# Designing a minibinder for COX assembly mitochondrial protein

The target is COX assembly mitochondrial protein, from jawed vertebrates.

Target sequence: MEPPPGTAEEPELRHVEKDVLIPKIMREKARELCSDKVQAFTKCCQESGFLMIVKCQQENAALKECLTTYYNDPAFYEECKIEYLKEREEFRATGIPAKQRQQKLPTSM

Starting binder sequence: KNKKKKKKKIIIYFLIFYIKLLIKEAKKSKNKQTKKALINIAQIYLDILEDIIEDDDDEIDDEIKKIIKEVKKEIKKLEQ

Computed backbone of the complex, before any changes:
């Protein structure tokens, strides 16, 4: 059993961070990145009704494939983890969640 | 009127079918990362389902509401 290559040992990630918080960011980002396929699939379903199982197979396959590609991409996971860690460090430094900082004008920037 | 309600009900059942297929595939997967990916994809399909339903759920059968609640519970169990 060898440690995963390409990581410098990250023992500080909690189970909730690995299993809930980072995947939440991944889900939000993947939905945005595949939004055209989400819209195409949704529109096809609404227009096709009972025929959607037949008529929307391509749209369904395209959406599933787009989402699967990002979820299986280690670089995508790393980007989302880096984003989470930045939000965590900003919260640790300020005590203010990132959403509230958007409402407050910082004097230094 | 009845034609539009019948059409929406059919679309909902087919989306539930797609979600259940994703859950079944996730349960069979030996790879943890693939299992997590399939669960998250199922969540996105559930979001699409809820967008199609909208908030006019008085017209939606109680059976469908129960099935959706059961699907949501199953997804939460798999996320643990």
């Amino acid at each position: 059993m060898e440690p995963p290559p390409g990581t410098a040992e990250e023992p500080e990630l909690r189970h909730v961070e690995k299993d809930v918080l980072i995947p939440k960011i991944m889900r939000e980002k993947a939905r945005e990145l595949c939004s055209d396929k989400v819209q195409a699939f949704t529109k096809c379903c609404q227009e096709s009704g009972f025929l959607m199982i037949v008529k929307c197979q391509q749209e369904n396959a395209a959406l599933k494939e787009c989402l699967t590609t990002y979820y299986n991409d280690p670089a995508f996971y790393e980007e989302c983890k880096i984003e989470y860690l930045k939000e965590r460090e900003e919260f640790r430094a300020t005590g203010i969640p990132a959403k509230q900082r958007q409402q407050k004008l910082p004097t230094s920037m | 009127k009845n034609k539009k309600k019948k059409k929406k009900k059919i679309i909902i059942y087919f989306l539930i079918f797609y979600i259940k297929l994703l859950i079944k595939e996730a349960k069979k997967s030996k790879n943890k990362q693939t299992k997590k990916a399939l669960i998250n994809i199922a969540q996105i399909y559930l979001d699409i389902l809820e967008d199609i339903i909208e908030d006019d759920d008085d017209e939606i059968d109680d059976e469908i509401k129960k099935i959706i609640k059961e699907v949501k519970k199953e997804i939460k169990k798999l996320e643990q």

All structures and binding effects described here are predicted by computation, and none is measured.

## The face around the target's Phe41 and Met52

Do the binder replacements Ile11→Val, Phe17→Asp and Leu22→Tyr compromise binding relative to the starting design? Yes, predicted binding weakens, so the start remains the current lead. All three lie on the binder's first helix, where Ile11 rests against the target's Cys45, Gln46 and Met52, Phe17 against its Ile53, and Leu22 against its Lys64. The new design cannot be placed reliably on the target. Putting a charged aspartate beside the oily Ile53 is a plausible cost, but the three effects cannot be separated.

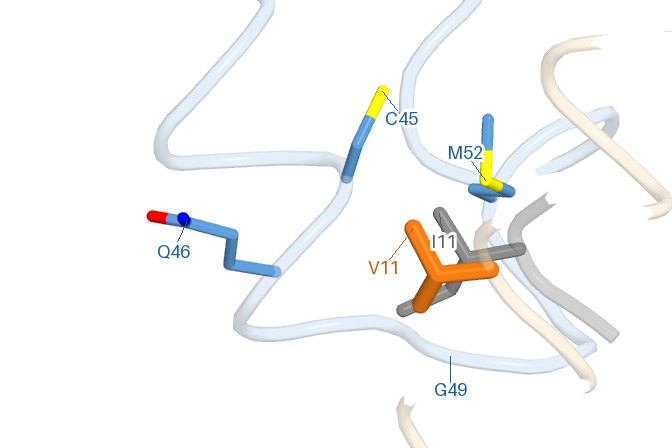
Ile11→Val near the target's Cys45, Gln46 and Met52, with the old side chain in gray, the new one in orange and target residues in blue. The close-ups each come from a single predicted structure, whose polar contacts are dashed; only those that persist from model to model count as bonds in the text.

Can you tell whether Asp47→Gly and Asp51→Leu, on the binder's second helix, affect binding? They don't appear to in the prediction, and the lead stands. Asp47 only grazes the target's Arg31 and Asp51 has no lasting partner, while neither new residue engages the target. With so little contact to begin with, there is probably little to lose.

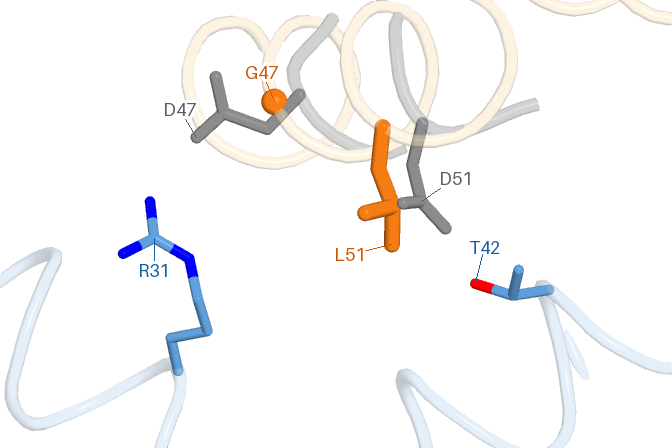
Asp47→Gly and Asp51→Leu, with the target's Arg31 and Thr42.

Is it true that Tyr45→Phe and Asp51→Ser would boost the binder's affinity? No, computed affinity stays about level, and neither is kept. On the second helix, Tyr45 touches the target's Phe41, Asn60 and Leu63 and hydrogen-bonds to Asn60, including its backbone. Phenylalanine lacks the hydroxyl and loses those bonds, but fits against the target's Phe41, Leu63 and Lys64. Ser51 stays out of contact. The ring seems to matter more here than the hydroxyl.

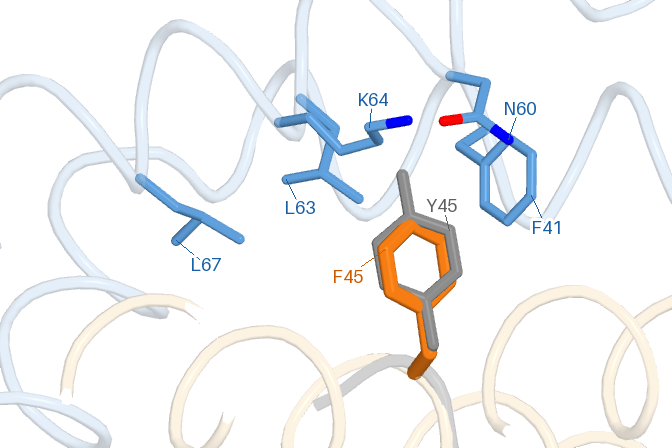
Tyr45→Phe among the target's Phe41, Asn60, Leu63, Lys64 and Leu67.

Do Tyr18→Phe and Tyr45→Trp in the binder compromise binding? Yes, the predicted loss is large, and both are discarded. The two tyrosines, one from each helix, converge on the target's Phe41 and Asn60, with Tyr18 also reaching its Met52 and Ile53. Afterward, no dependable bound arrangement emerges. Tryptophan's double ring may be too bulky for this shared space, although the change at position 18 could contribute.

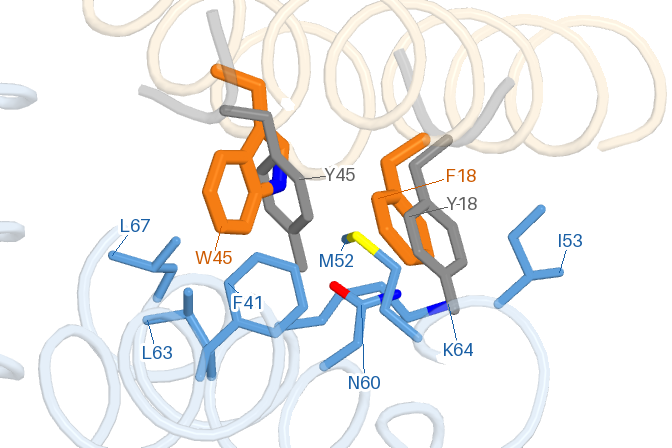
Tyr18→Phe and Tyr45→Trp, with target residues including Phe41, Ile53, Asn60 and Leu63.

## The surroundings of the target's Tyr71

Do the binder replacements Leu15→Phe and Asn40→Leu make a difference to binding? Apparently not: the modelled result is about the same, and the lead is unchanged. On the first helix, Phe15 meets the target's Phe41 just as leucine does. On the second, Leu40 keeps asparagine's contact with the target's Tyr71 and adds one with Arg27. Extra nonpolar surface at these positions brings no evident return.

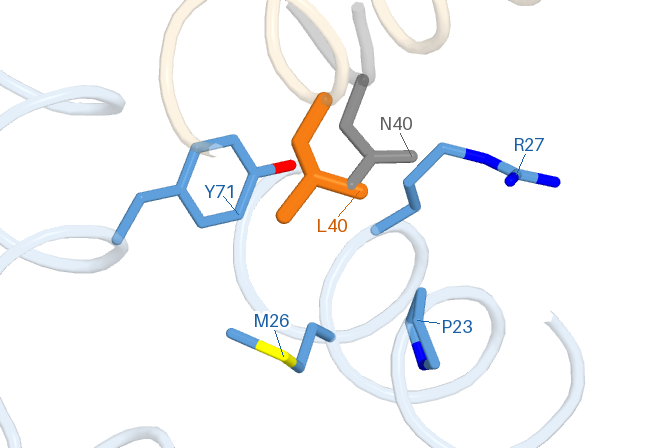
Asn40→Leu near the target's Pro23, Met26, Arg27 and Tyr71.

Would Ile41→Ala and Ile44→Thr, on the binder's second helix, raise affinity? Yes, predicted affinity rises greatly, and this design becomes the current lead. Ile41 presses against the target's Leu67 and Thr68, whereas alanine only brushes its Thr68 and Tyr71. Ile44 touches the target's Arg27 and Leu67, whereas threonine keeps Leu67 and hydrogen-bonds to Tyr71.

Threonine offers a methyl group to the leucine and a hydroxyl to the tyrosine, which suits this partly polar surface. The smaller side chains may also let the helix settle more comfortably. Because they arrive together, the credit belongs to the pair.

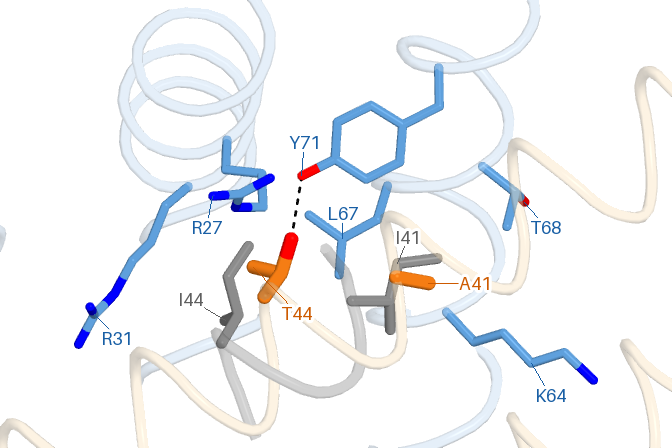
Ile41→Ala and Ile44→Thr, with target residues including Arg27, Leu67, Thr68 and Tyr71.

Do Phe14→Tyr, Leu15→Ile and Ala37→Val compromise the binder relative to this new lead? No, the design roughly matches it in predicted binding and is not adopted. On the first helix, Tyr14 preserves contact with the target's Met52 and Ile53, and Ile15 with its Phe41. On the second, Val37 keeps alanine's partners, the target's Thr68 and Tyr71, and also reaches Asn72. These conservative replacements seem to do much the same jobs as the originals.

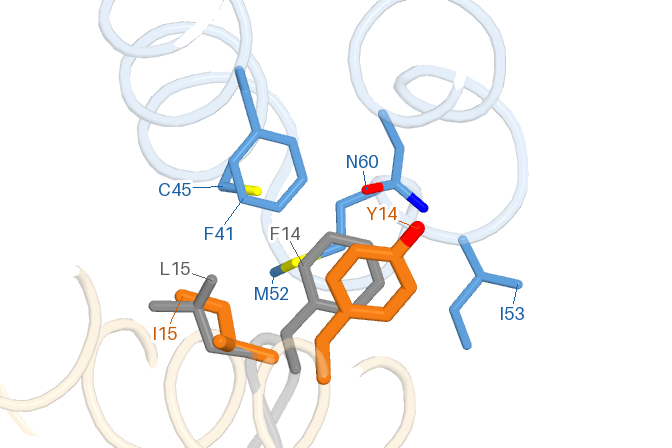
Phe14→Tyr and Leu15→Ile near the target's Phe41, Cys45, Met52 and Ile53.

Can you tell whether Ile10→Met and Ala37→Asn in the binder affect binding? They seem to: predicted binding weakens sharply, and both are dropped. In the lead, Ile10 on the first helix touches the target's Met52, and Ala37 nestles against its Thr68 and Tyr71. The altered binder has no trustworthy placement. Polar asparagine may fit badly where alanine and valine are accepted, or flexible methionine may anchor the first helix less well.

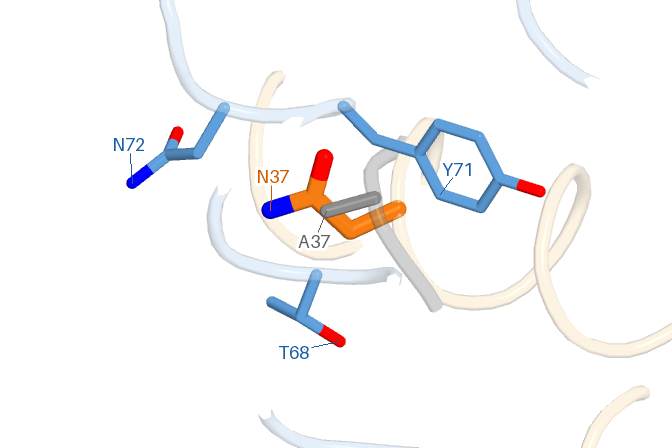
Ala37→Asn beside the target's Thr68, Tyr71 and Asn72.

Is it true that Lys7→Asp, Phe14→Trp and Asn40→Arg would boost the binder's affinity? No, expected affinity stays about level, so none is carried forward. Asp7 gives up the hydrogen bond that lysine makes from the first helix to the backbone of the target's Gln46. Trp14 still lies against the target's Met52 and Ile53, and the long Arg40 adds its Pro23 and Arg27 to the existing Tyr71 contact. Either these positions are tolerant or the gains and losses cancel.

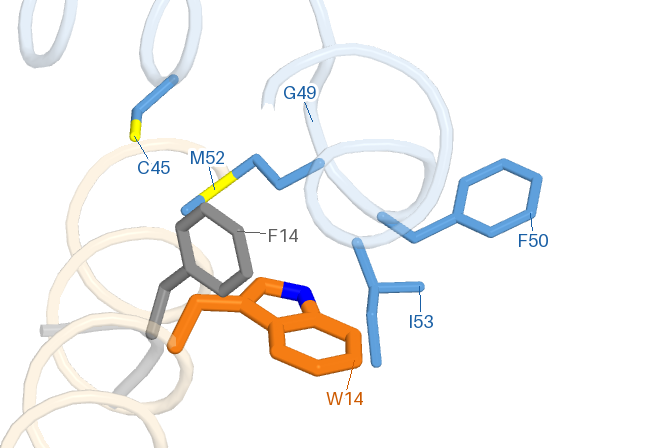
Phe14→Trp near the target's Cys45, Phe50, Met52 and Ile53.

Do Ala37→Arg and Thr44→Ile in the binder compromise binding? Yes, computed binding is far weaker, and the lead stays. With Ala37 against the target's Thr68 and Tyr71, and Thr44 against its Leu67 and Tyr71, both replacements fall on one patch, and the resulting complex is too uncertain to inspect. Isoleucine cannot make threonine's hydrogen bond, and arginine may crowd a spot that suits compact nonpolar residues. Either could explain the result.

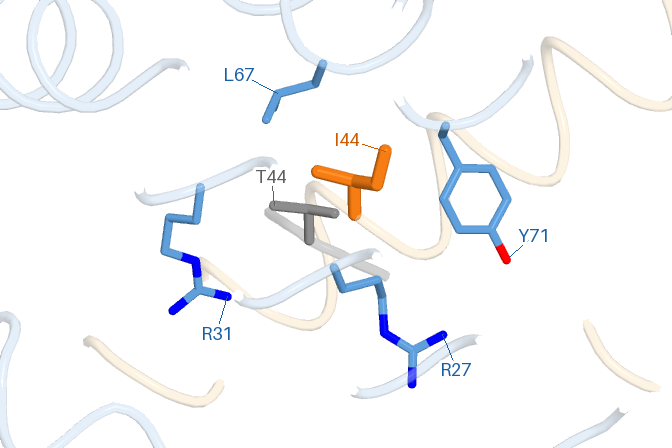
Thr44→Ile with the target's Arg27, Arg31, Leu67 and Tyr71.

## The edges of the interface

Do the binder replacements Glu25→Met and Asp55→Glu affect binding? They seem to: modelled binding weakens, and neither is kept. Glu25, late in the first helix, forms a salt bridge, a pairing of opposite charges, with the target's Lys64. Uncharged methionine hardly reaches that lysine. Position 55, on the second helix, has no regular contact in either form, so the lost bridge is the likelier cause.

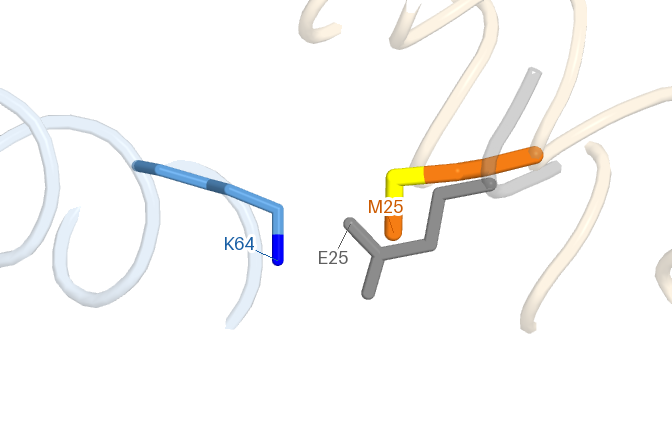
Glu25→Met beside the target's Lys64.

Would Phe14→Tyr and Asp47→Glu raise the binder's affinity? No, predicted affinity is about level, and the lead holds. Tyr14 adds the target's Phe50 to its Met52 and Ile53 contacts. In the current lead, Asp47 forms a salt bridge with the target's Arg27, and glutamate maintains it. The same charge on a longer side chain apparently serves equally well.

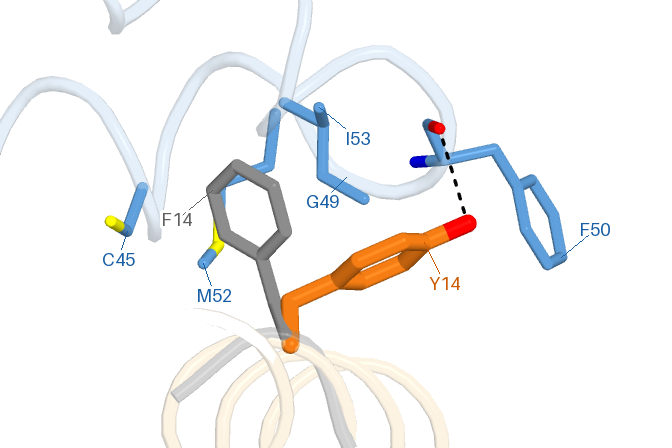
Phe14→Tyr near the target's Gly49, Phe50, Met52 and Ile53.

Do Ile11→Met and Ile48→Phe compromise the binder's hold on the target? No, the design is predicted to roughly match the lead, which remains in place. Met11 trades isoleucine's contact with the target's Gln46 for Cys45 and Met52. On the second helix, Phe48 meets the target's Arg31 and Val38, as isoleucine does. Both sites appear to accept another nonpolar shape without rewarding it.

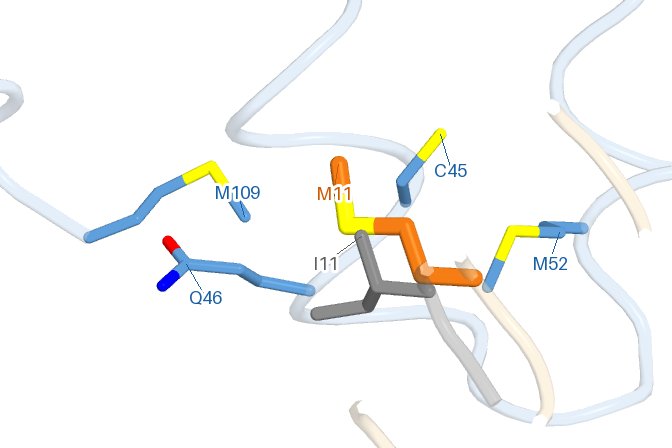
Ile11→Met near the target's Cys45, Gln46 and Met52.

## The first helix along the target's Gly49 to Lys64

Can you tell whether Phe14→Tyr and Leu22→Phe in the binder affect binding? They seem to: predicted binding improves, making this the current lead. Where Phe14 touches the target's Met52 and Ile53, Tyr14 lies against its Cys45, Ile53 and Cys56 and hydrogen-bonds to the backbone of Gly49 and Met52. Phe22 keeps leucine's contact with the target's Lys64 and extends to Asn60.

Tyr14 has appeared twice before, in other combinations, without those bonds or any gain. This suggests that Phe22 matters, perhaps by shifting the helix so that the tyrosine's hydroxyl finds partners, but no design tests it alone.

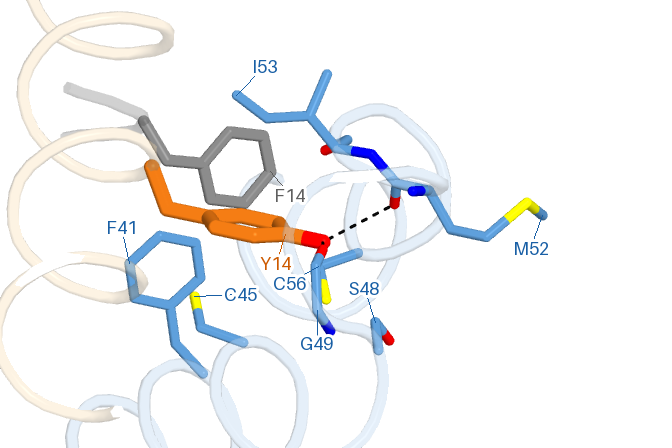
Phe14→Tyr with target residues including Cys45, Gly49, Met52, Ile53 and Cys56.

Is it true that Ile10→Leu and Gln33→Leu would boost the binder's affinity? No, computed affinity goes down, and this design is set aside. Ile10 now sits against the target's Gly49 and Phe50, which leucine only skims. On the second helix, Gln33 hydrogen-bonds to the backbone of the target's Asn72, which a leucine side chain cannot do. Both contacts loosen, and the first helix also loses the touch of its Tyr13 on the target's Phe50, so the cause is not isolated.

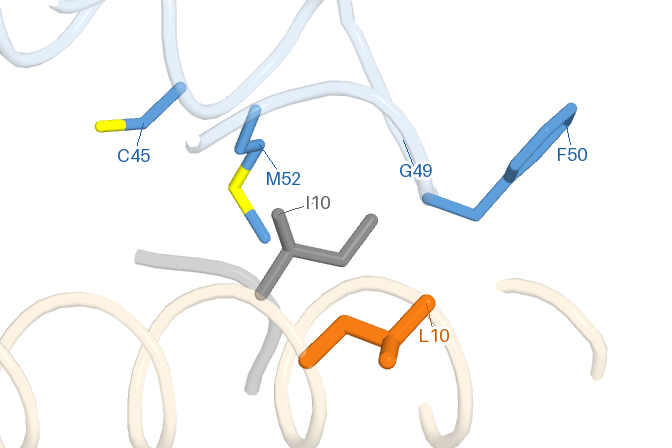
Ile10→Leu near the target's Cys45, Gly49, Phe50 and Met52.

Do Phe17→Leu and Gln43→Met in the binder compromise binding? Yes, binding is expected to weaken, and the lead is retained. Phe17 covers the target's Ile53 and Val54, but the smaller leucine reaches only Ile53. On the second helix, Met43 touches the target's Arg27 as glutamine does. Nearby, the binder's Tyr14 loses its hydrogen bond to the target's Met52 backbone and gains one to Phe50. Reduced nonpolar coverage at position 17 is a reasonable, though unproven, explanation.

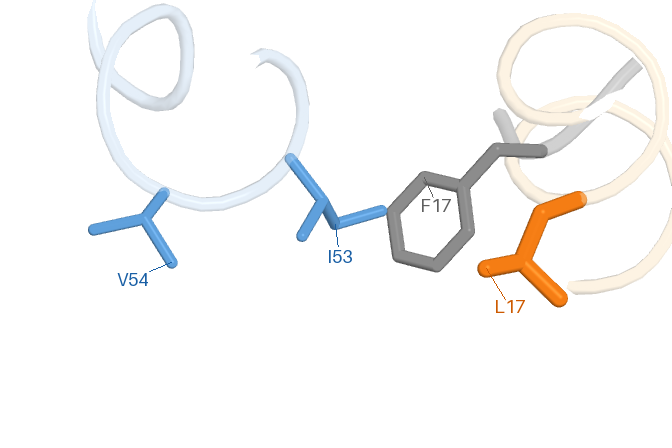
Phe17→Leu beside the target's Ile53 and Val54.

Do the binder replacements Leu15→Arg, Tyr18→Asn and Gln33→Leu affect binding? They seem to: modelled binding improves, and all three enter the current lead. Arg15 keeps leucine's contact with the target's Phe41 and adds a hydrogen bond to Thr42, as suits a long carbon chain with a polar tip. Tyr18 touches the target's Phe41 and Asn60 and bonds to the backbone of Ile53 and Gln57. The smaller Asn18 exchanges all this for hydrogen bonding to Asn60.

Leu33 again loses the bond to the target's Asn72. Since it also appears in a design predicted to be weaker, the gain more likely comes from positions 15 and 18, whose separate shares are unknown.

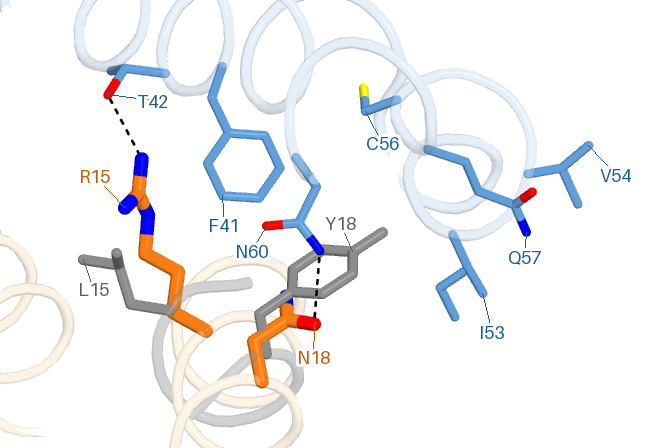
Leu15→Arg and Tyr18→Asn, with target residues including Phe41, Thr42, Ile53 and Asn60.

## The whole interface

This last design is the best overall, with a confidently modelled interface and far better predicted binding than the start. It carries Phe14→Tyr, Leu15→Arg, Tyr18→Asn, Leu22→Phe, Gln33→Leu, Ile41→Ala and Ile44→Thr.

Final binder sequence: KNKKKKKKKIIIYYRIFNIKLFIKEAKKSKNKLTKKALINAAQTYLDILEDIIEDDDDEIDDEIKKIIKEVKKEIKKLEQ

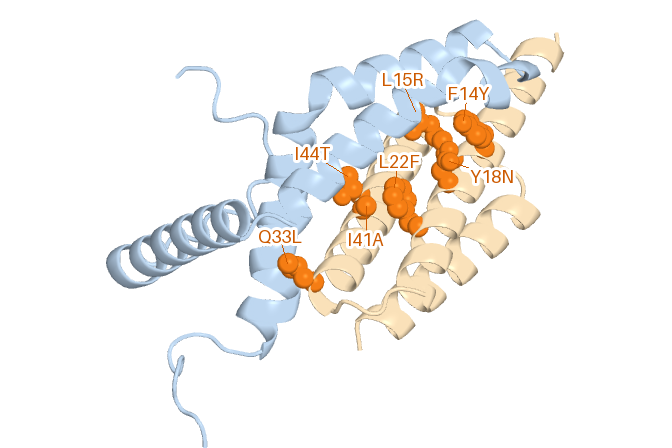
The final complex, with the target in pale blue, the binder in pale orange and side chains that differ from the start as orange spheres.

The predictions favor a first helix that covers the target's Cys45, Phe50, Met52 and Ile53 with nonpolar side chains: isoleucine at binder position 10, isoleucine or methionine at 11, and a ring at 14, preferably tyrosine paired with Phe22. They also favor keeping Phe17. Toward the target's Thr42 and Asn60, they prefer the hydrogen-bonding pair Arg15 and Asn18.

On the second helix, they favor compact residues facing the target's Leu67 and Tyr71, with alanine or valine at binder position 37 and Ala41 together with Thr44. Position 45 suits tyrosine or phenylalanine, and 48 a nonpolar side chain. In the final model, the binder's acidic Glu25, Asp47 and Asp51 meet the target's Lys64, Arg27 and Arg31 respectively, with the best evidence of benefit for Glu25.

With the caution that each was tested alongside other replacements, the predictions argue against tryptophan at binder position 45, asparagine or arginine at 37, isoleucine at 44, leucine or methionine at 10, aspartate or leucine at 17, and removing the charge at 25. Overall, they favor matching each side chain's size and polarity to its patch of the target over simply adding nonpolar bulk.